Biochemist: The target is ribosomal protein S18-alanine N-acetyltransferase from Clostridia.

Target sequence: MKKDDSMTEREERRDTDHYIAQDGSFWGVREAVPADLNDLVTLDDITKPVPWGRDAIAGFIGCVPGVFVLYPSNRAGMTLGGPVGFVIARWLGDECEIMSIGVHPQYRRRGLGRMLMETVRRTTLAHGKTSWILEVREYNTPALSLYKSIGFLEVGKRRDYYIDTGEAAILMRGDTTNGDPQ

Starting minibinder: MNVDVEDVARELGLTPEEEEKVRELLRYIDEHPERLPFNGFVPLAAKMLGTDHPRAAALMAAVVRRL

Predicted structure:
């Protein structure tokens, strides 16, 4: 009796955000759990020029905001597969810092990065914080376009920041009250 | 900043030299309160420890979790 109710309730947890992509597919975003770590390490490795690695990622699982994972679901909200995207965030004073975000290359250009960002935006606003910030490589045009479309503005630039390429870091800040696409 | 550096050192397996450099990094952060977000300190940590970004990111993750 209680076992079946427990399984159903876990699949319908309130801390899961549900999204519909432009092509009609369904997606979920939820807080990462320790069981996600291997998938997160894989996603970090394939999405980042300089991966963080297992230890750094593991250190943020269970934090607030912490780590969120994005995965395919159906209309009922049931999980259909493992994570294909992630975002890592932390509080920095009265702001939220987006520390890392990645979407599996085979799933790009479907708005999934925006879904991850929307979950962080809502979480940040729910904690009474109206500002969020990030740093991005100056030549990462897809990420820059995404952030601008959400309402981030460039507020600084650090030359020769990324030691692997010599790229500058573009510092961007946004208002979490402006990121609602609906 | 009140970070238990010995605890960080145990978590990450830091050498005594690395532990001292972490203490130096933390002093630098304290002296520059207008400083950059987390990612801005990862390259500094990598440079000071003489290590790659994954190890530096792990260090900064351990530090941030104790703040």
């Amino acid at each position: 009796m209680k076992k079946d109710d427990s399984m159903t309730e876990r699949e319908e947890r309130r801390d899961t955000d549900h999204y519909i992509a432009q092509d009609g597919s369904f997606w979920g975003v939820r807080e990462a759990v320790p069981a996600d770590l291997n998938d997160l390490v894989t996603l970090d490795d394939i999405t980042k020029p300089v991966p963080w690695g297992r230890d750094a990622i593991a250190g943020f699982i269970g934090c607030v905001p912490g780590v969120f994972v994005l995965y395919p679901s159906n209309r009922a909200g049931m999980t259909l597969g493992g994570p294909v995207g992630f975002v890592i965030a932390r509080w920095l004073g009265d702001e939220c810092e987006i520390m890392s975000i990645g979407v599996h290359p085979q799933y790009r250009r479907r708005g999934l990065g925006r879904m991850l960002m929307e979950t962080v935006r809502r979480t940040t606003l729910a904690h009474g914080k109206t500002s969020w910030i990030l740093e991005v490589r100056e030549y990462n045009t897809p990420a820059l376009s995404l952030y601008k479309s959400i309402g981030f503005l460039e507020v600084g630039k650090r030359r020769d920041y990324y030691i692997d390429t010599g790229e500058a870091a573009i510092l961007m800040r946004g208002d979490t009250t402006n990121g609602d696409p609906q | 900043m009140n970070v238990d550096v010995e605890d960080v050192a145990r978590e990450l397996g830091l050498t005594p030299e690395e532990e001292e450099k972490v203490r130096e990094l933390l002093r630098y952060i304290d002296e520059h309160p207008e400083r950059l977000p987390f990612n801005g300190f990862v390259p500094l940590a990598a440079k000071m420890l003489g290590t790659d970004h994954p190890r530096a990111a792990a260090l900064m993750a351990a530090v941030v979790r104790r703040l």

Structural biologist: The structures here are computed, so every effect on binding is a prediction rather than a measurement.

Biochemist: The first round mutates the binder with L36Q+P37V+A58V. Loop residues L36 and P37 graze target R158 and rest against target E97, respectively, while A58 in helix 4 skims target D55 and A56. What happens?

Structural biologist: The set is predicted to be damaging, so the starting design remains our reference. The variant cannot be placed reliably on the target, leaving no contacts to explain why.

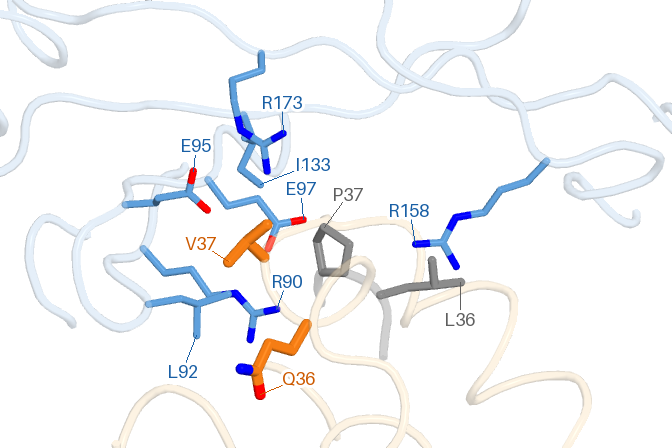
Binder P37V+L36Q near target E97 and R158, with old side chains gray, new ones orange and target residues blue. Dashes in these pictures mark polar contacts in a single prediction; the discussion ignores those that don't recur across predictions.

Biochemist: What about L36V+A61G? Binder L36 brushes target R158, and A61 in helix 4 sits against target A56 and F60.

Structural biologist: By the model, this is less likely to bind, and its position is uncertain. Glycine removes a methyl group and can loosen a helix, which may matter, though L36V could contribute.

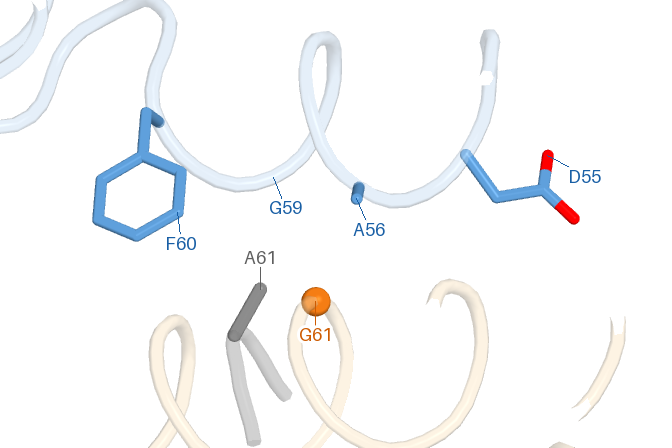
Binder A61G beside target A56 and F60.

Biochemist: L36A+P43H+A61E changes those same positions, plus P43 in helix 3, which just reaches target Y161. How does it fare?

Structural biologist: It is predicted to be damaging, with no dependable bound arrangement. A carboxylate may be a poor partner for nonpolar target A56 and F60, but that effect isn't isolated.

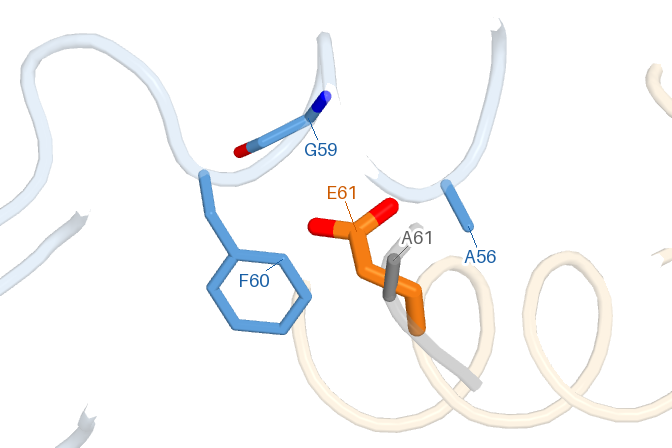
Binder A61E with target A56, G59 and F60.

Biochemist: And L36F+P37D, replacing the loop residues next to target R158 and E97?

Structural biologist: That pair is predicted to be tolerated, leaving the reference unchanged. Binder F36 only skims target R90 and R158. Binder D37 lies against target E135 and Y161, with its negative charge near target E97 and E135, so repulsion may offset the new contacts.

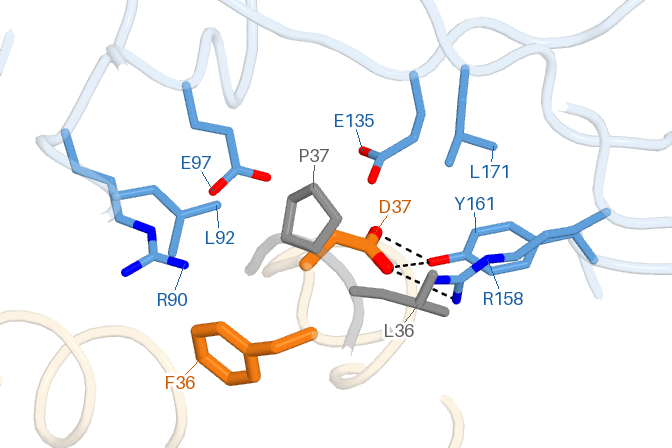
Binder P37D+L36F among target R90, E97, E135, R158 and Y161.

Biochemist: Next is F38L+V64I. Binder F38 in helix 3 contacts target W52 and M99, and its backbone hydrogen-bonds to target E97. Binder V64 in helix 4 meets target F60 and R90.

Structural biologist: The model makes binding less likely and finds no convincing placement. Both mutations keep the side chains hydrophobic, which suggests that shape matters at one or both sites.

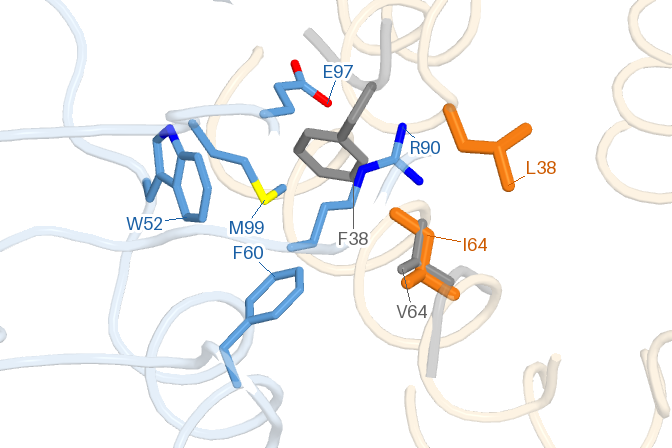
Binder F38L+V64I laid onto the reference pose, near target W52, F60, R90 and M99.

Biochemist: What does P37S+N39E do? Binder P37 adjoins target E97, and N39 in helix 3 hydrogen-bonds to the backbone of target M99.

Structural biologist: It is about as likely to bind, by the model, so the reference stays. Binder S37 meets target E135 and Y161, hydrogen-bonding to the latter through its own backbone, and binder P43 gains contact with target V50. Binder E39 loses the old hydrogen bond and only grazes target K48, P49 and R137. Gains and losses may cancel.

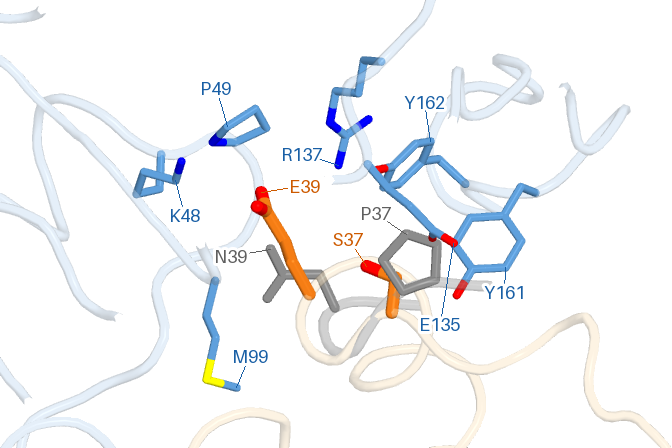
Binder P37S+N39E near target K48, E135, R137 and Y161, with the old binder laid onto the new pose.

Biochemist: Consider F38I+N39I+R65M. Binder F38 leans on target W52 and M99, N39 bonds to that methionine's backbone, and R65 in helix 4 touches target G59.

Structural biologist: Together they are predicted to be damaging, and no trustworthy complex emerges. Losing the aromatic ring or the hydrogen-bonding amide is a plausible cause, though R65M can't be excluded.

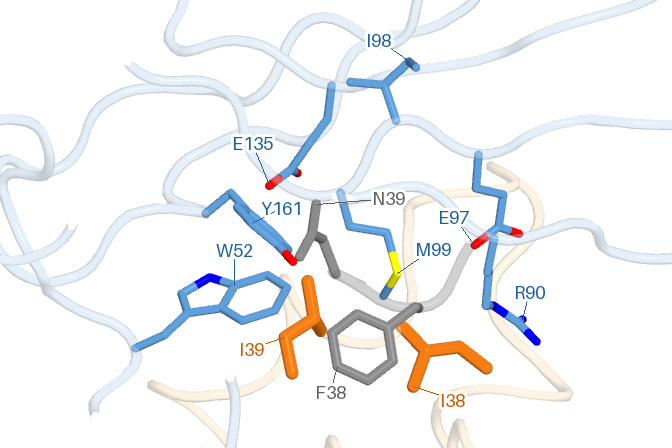
Binder N39I+F38I beside target W52, E97 and M99.

Biochemist: How about A61Y+R65I, where helix 4 meets target A56, F60 and G59?

Structural biologist: This variant is less likely to bind, by the model, and has no reliable pose. Tyrosine may be too bulky for a spot that fits alanine, but the arginine is lost at the same time.

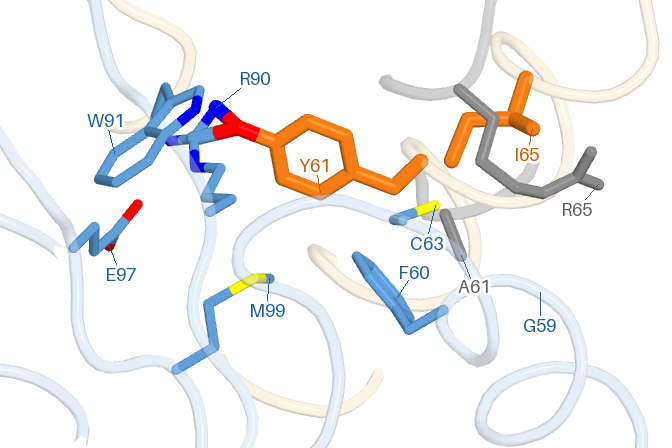
Binder A61Y+R65I near target G59, F60 and C63.

Biochemist: Then P37F+P43R replaces two binder prolines, one against target E97 and one brushing target Y161. What follows?

Structural biologist: The pair is predicted to be strongly advantageous and becomes the reference. Binder F37 spans target E97, I133, E135 and L171, while binder R43 lies along target Y161 and Y162. Elsewhere, binder F38 reaches target F60, and binder H53 hydrogen-bonds to the backbone of target P51. The new ring probably covers nonpolar surface on the target's strands, and arginine pairs well with tyrosine rings, but neither mutation can be credited alone.

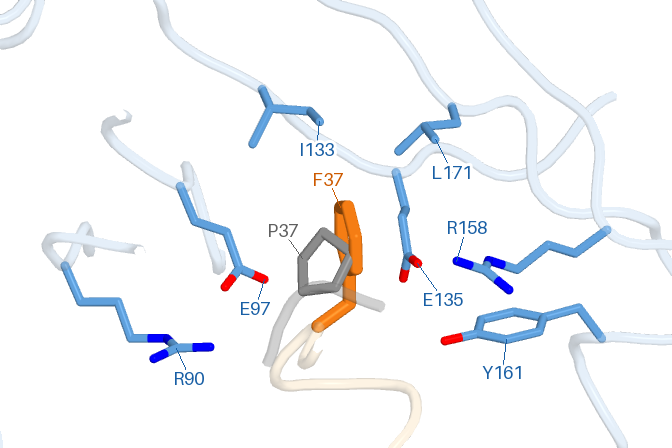
Binder P37F with target E97, I133, E135 and L171.

Biochemist: On that background, what about F41L+P54K? Binder F41 in helix 3 has no consistent target contact, and P54 in helix 4 now only skims target P51 and W52.

Structural biologist: Binding becomes more likely, by the model, and both mutations carry forward. Binder K54 settles against target W52 and G53, while binder L41 grazes target R90. Binder R35 is also no longer close to the similarly charged target R173. Lysine's long hydrocarbon stretch may suit the tryptophan, though reduced repulsion or F41L could contribute.

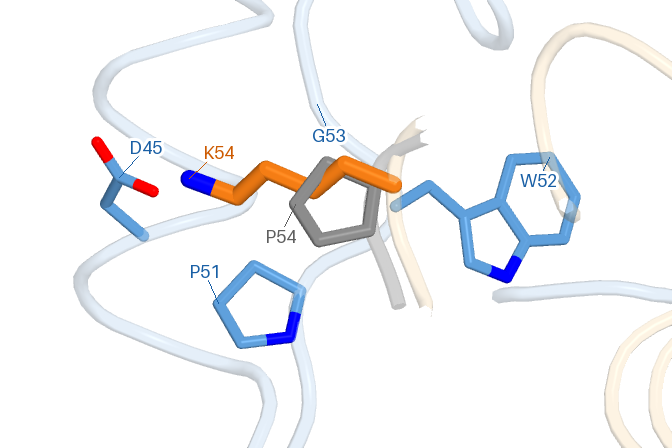
Binder P54K beside target P51, W52 and G53.

Biochemist: Next comes L36P+L41M. Binder L36 now touches target L92 and hydrogen-bonds through its backbone to target R90, which binder L41 brushes.

Structural biologist: These are predicted to be tolerated, without displacing the reference. Binder P36 trades both contacts for a light touch on target R158, and binder M41 still grazes target R90. The lost contacts therefore seem dispensable.

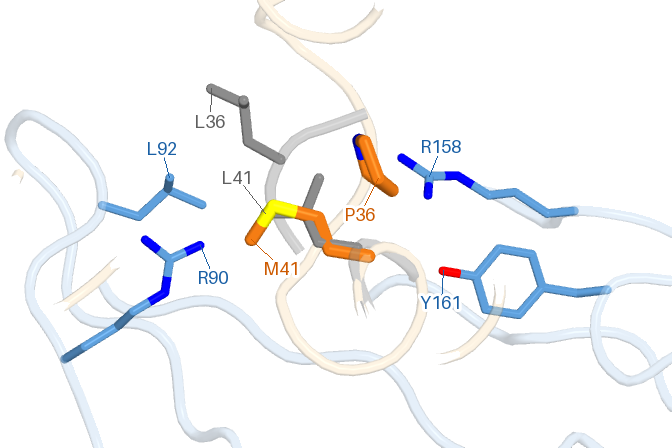
Binder L36P+L41M near target R90, L92 and R158.

Biochemist: And L36N+F37I+A61M? Binder L36 meets target R90 and L92, F37 covers target E97, I133, L134, E135 and L171, and A61 abuts target A56 and F60.

Structural biologist: By the model, this is far less likely to bind. Binder N36 keeps the leucine's contacts, but I37 no longer reaches target L134. Binder M61 meets target G59 and F60, while binder R65 loses that glycine. Isoleucine may cover the strands less well than a flat ring, and methionine may crowd helix 4 out of position.

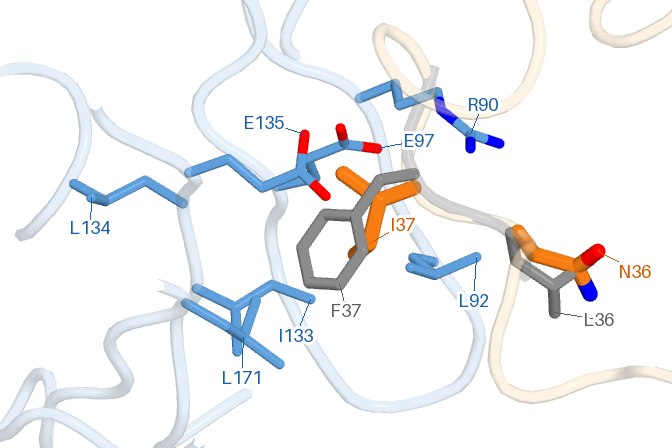
Binder F37I+L36N with target R90, L92, I133, L134 and L171.

Biochemist: L12M+H32R+T51I alters helix 1 and two loop positions, none in regular contact with the target. What is the prediction?

Structural biologist: The combination is predicted to be advantageous, and all three join the reference. The new residues make no lasting target contact either. However, binder R35 gains a salt bridge to target E95, binder R35 and F37 both reach target L92, and binder L36 loses its bond to target R90. An indirect adjustment of the loop is possible, but the contacts don't show how it arises.

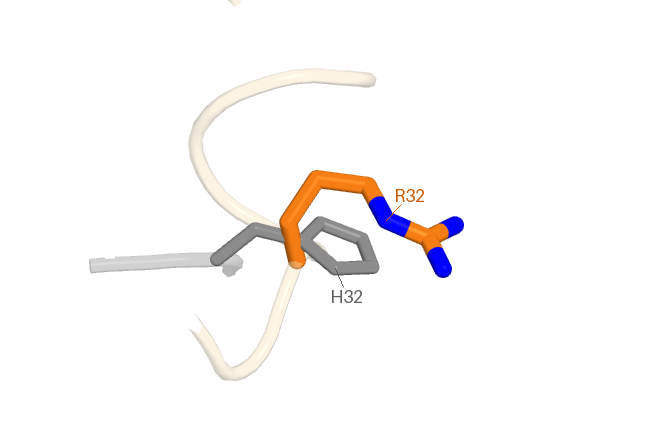
Binder H32R, with no target residue close enough to be drawn.

Biochemist: What of R35K+F38V+K54R? Binder R35 engages target L92 and E95 from the loop, F38 nestles among target W52, F60 and M99, and K54 lies on target W52 and G53.

Structural biologist: This round is predicted to be severely damaging. Binder K35 keeps the salt bridge, but V38 loses target F60 while touching target R90 and E97. Binder R54 leaves target W52 and bonds to the backbone of target P51. Binder N39 swaps its hydrogen bonds with target W52 and M99 for one with target E135, and binder F37 loses target L92. Valine may underfill the aromatic site, consistent with earlier F38 replacements, although none came alone.

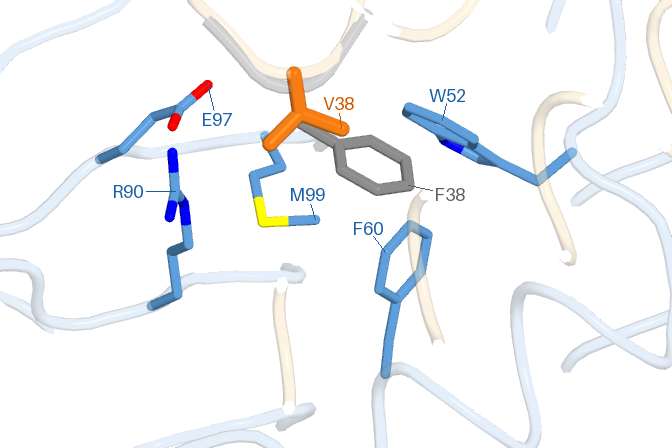
Binder F38V among target W52, F60, R90, E97 and M99.

Biochemist: How does H53Y+V64Q compare? Both sit in helix 4, with H53 against target V50 and V64 against target F60 and R90.

Structural biologist: The model rates it less likely to bind than the reference. Binder Y53 has no stable target contact, while Q64 keeps both neighbors and adds a hydrogen bond to target R90. Elsewhere, binder L36 and F38 also engage that arginine, but the binder loses its salt bridge to target E95, its hydrogen bond to target M99 and its contact with target Y162. Those scattered losses apparently outweigh the gains.

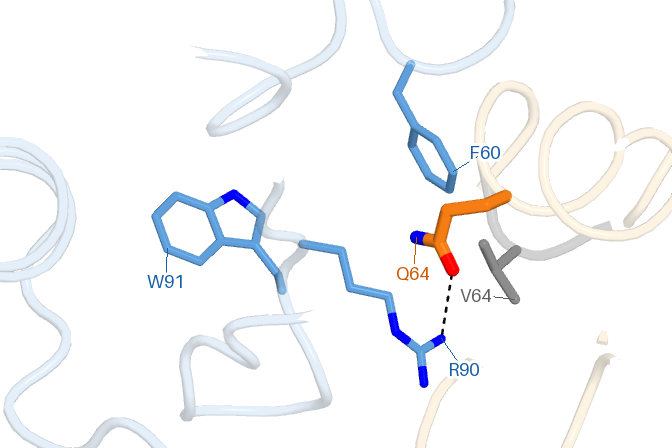
Binder V64Q beside target F60, R90 and W91.

Biochemist: And E34R+F37R+A57R? Binder E34 in the loop forms a salt bridge with target R158, F37 covers the strand patch around target I133 and L171, and A57 in helix 4 touches target W52.

Structural biologist: That is predicted to be highly damaging, so the reference stands. Binder R34 loses the salt bridge, and R37 stays on the patch but brings positive charge near target R173. Binder R37 and R57 bond to the backbones of target L134 and P51, respectively, yet binder R35 loses its salt bridge and N39 its hydrogen bonds. Mismatched charge and poorer nonpolar coverage are plausible causes.

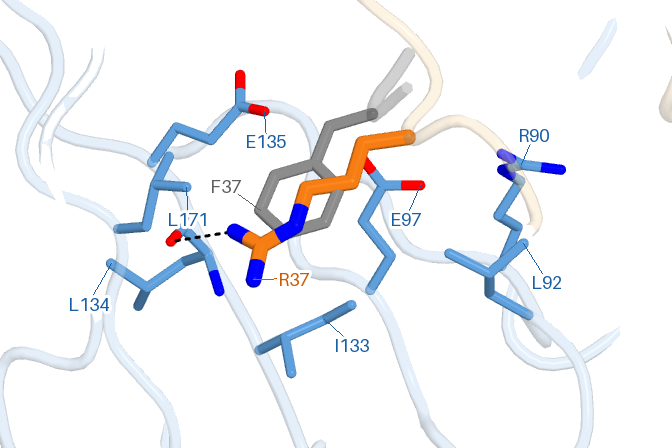
Binder F37R with target E97, I133, L134, E135 and L171.

Biochemist: Which design comes out best overall?

Structural biologist: The one carrying L12M+H32R+P37F+F41L+P43R+T51I+P54K. By the model, it is far more likely to bind than the start, and its interface is confidently predicted.

Its sequence: MNVDVEDVAREMGLTPEEEEKVRELLRYIDERPERLFFNGLVRLAAKMLGIDHKRAAALMAAVVRRL

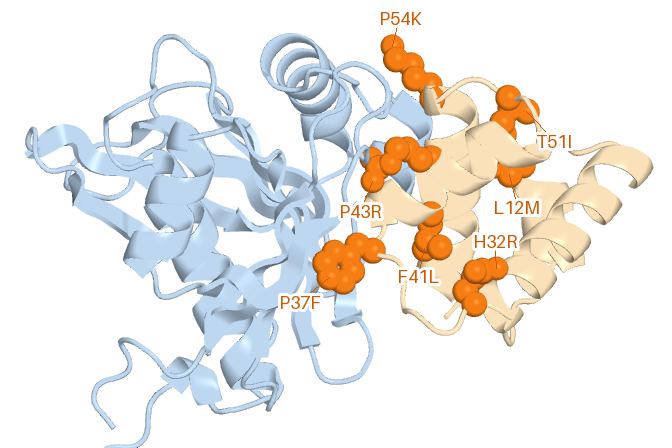
The whole final complex, with the target pale blue, the binder pale orange and side chains that differ from the start as orange spheres.

Biochemist: So what does this target want from a binder?

Structural biologist: Mutations always came in groups, so individual preferences are inferences. The predictions favor adjacent aromatic rings: binder F37 over the strands around target I133 and L171, and binder F38 among target W52, F60 and M99. Beside them, binder N39 offers an amide to target W52 and the M99 backbone, while binder G40 bonds through its backbone to target Y161.

They also favor long side chains at binder R43, against target Y161 and Y162, and binder K54, against target W52. Binder E34 and R35 complement the charges of target R158 and E95. Along helix 4, they favor keeping binder H53 against target V50, and compact, nonpolar binder A57, A61 and V64 facing target W52, A56 and F60.

The predictions discourage trading either aromatic ring for a smaller branched side chain, replacing binder A61 with glycine or a bulkier residue, and adding positive charge at binder positions 34 and 37, near the target's arginines.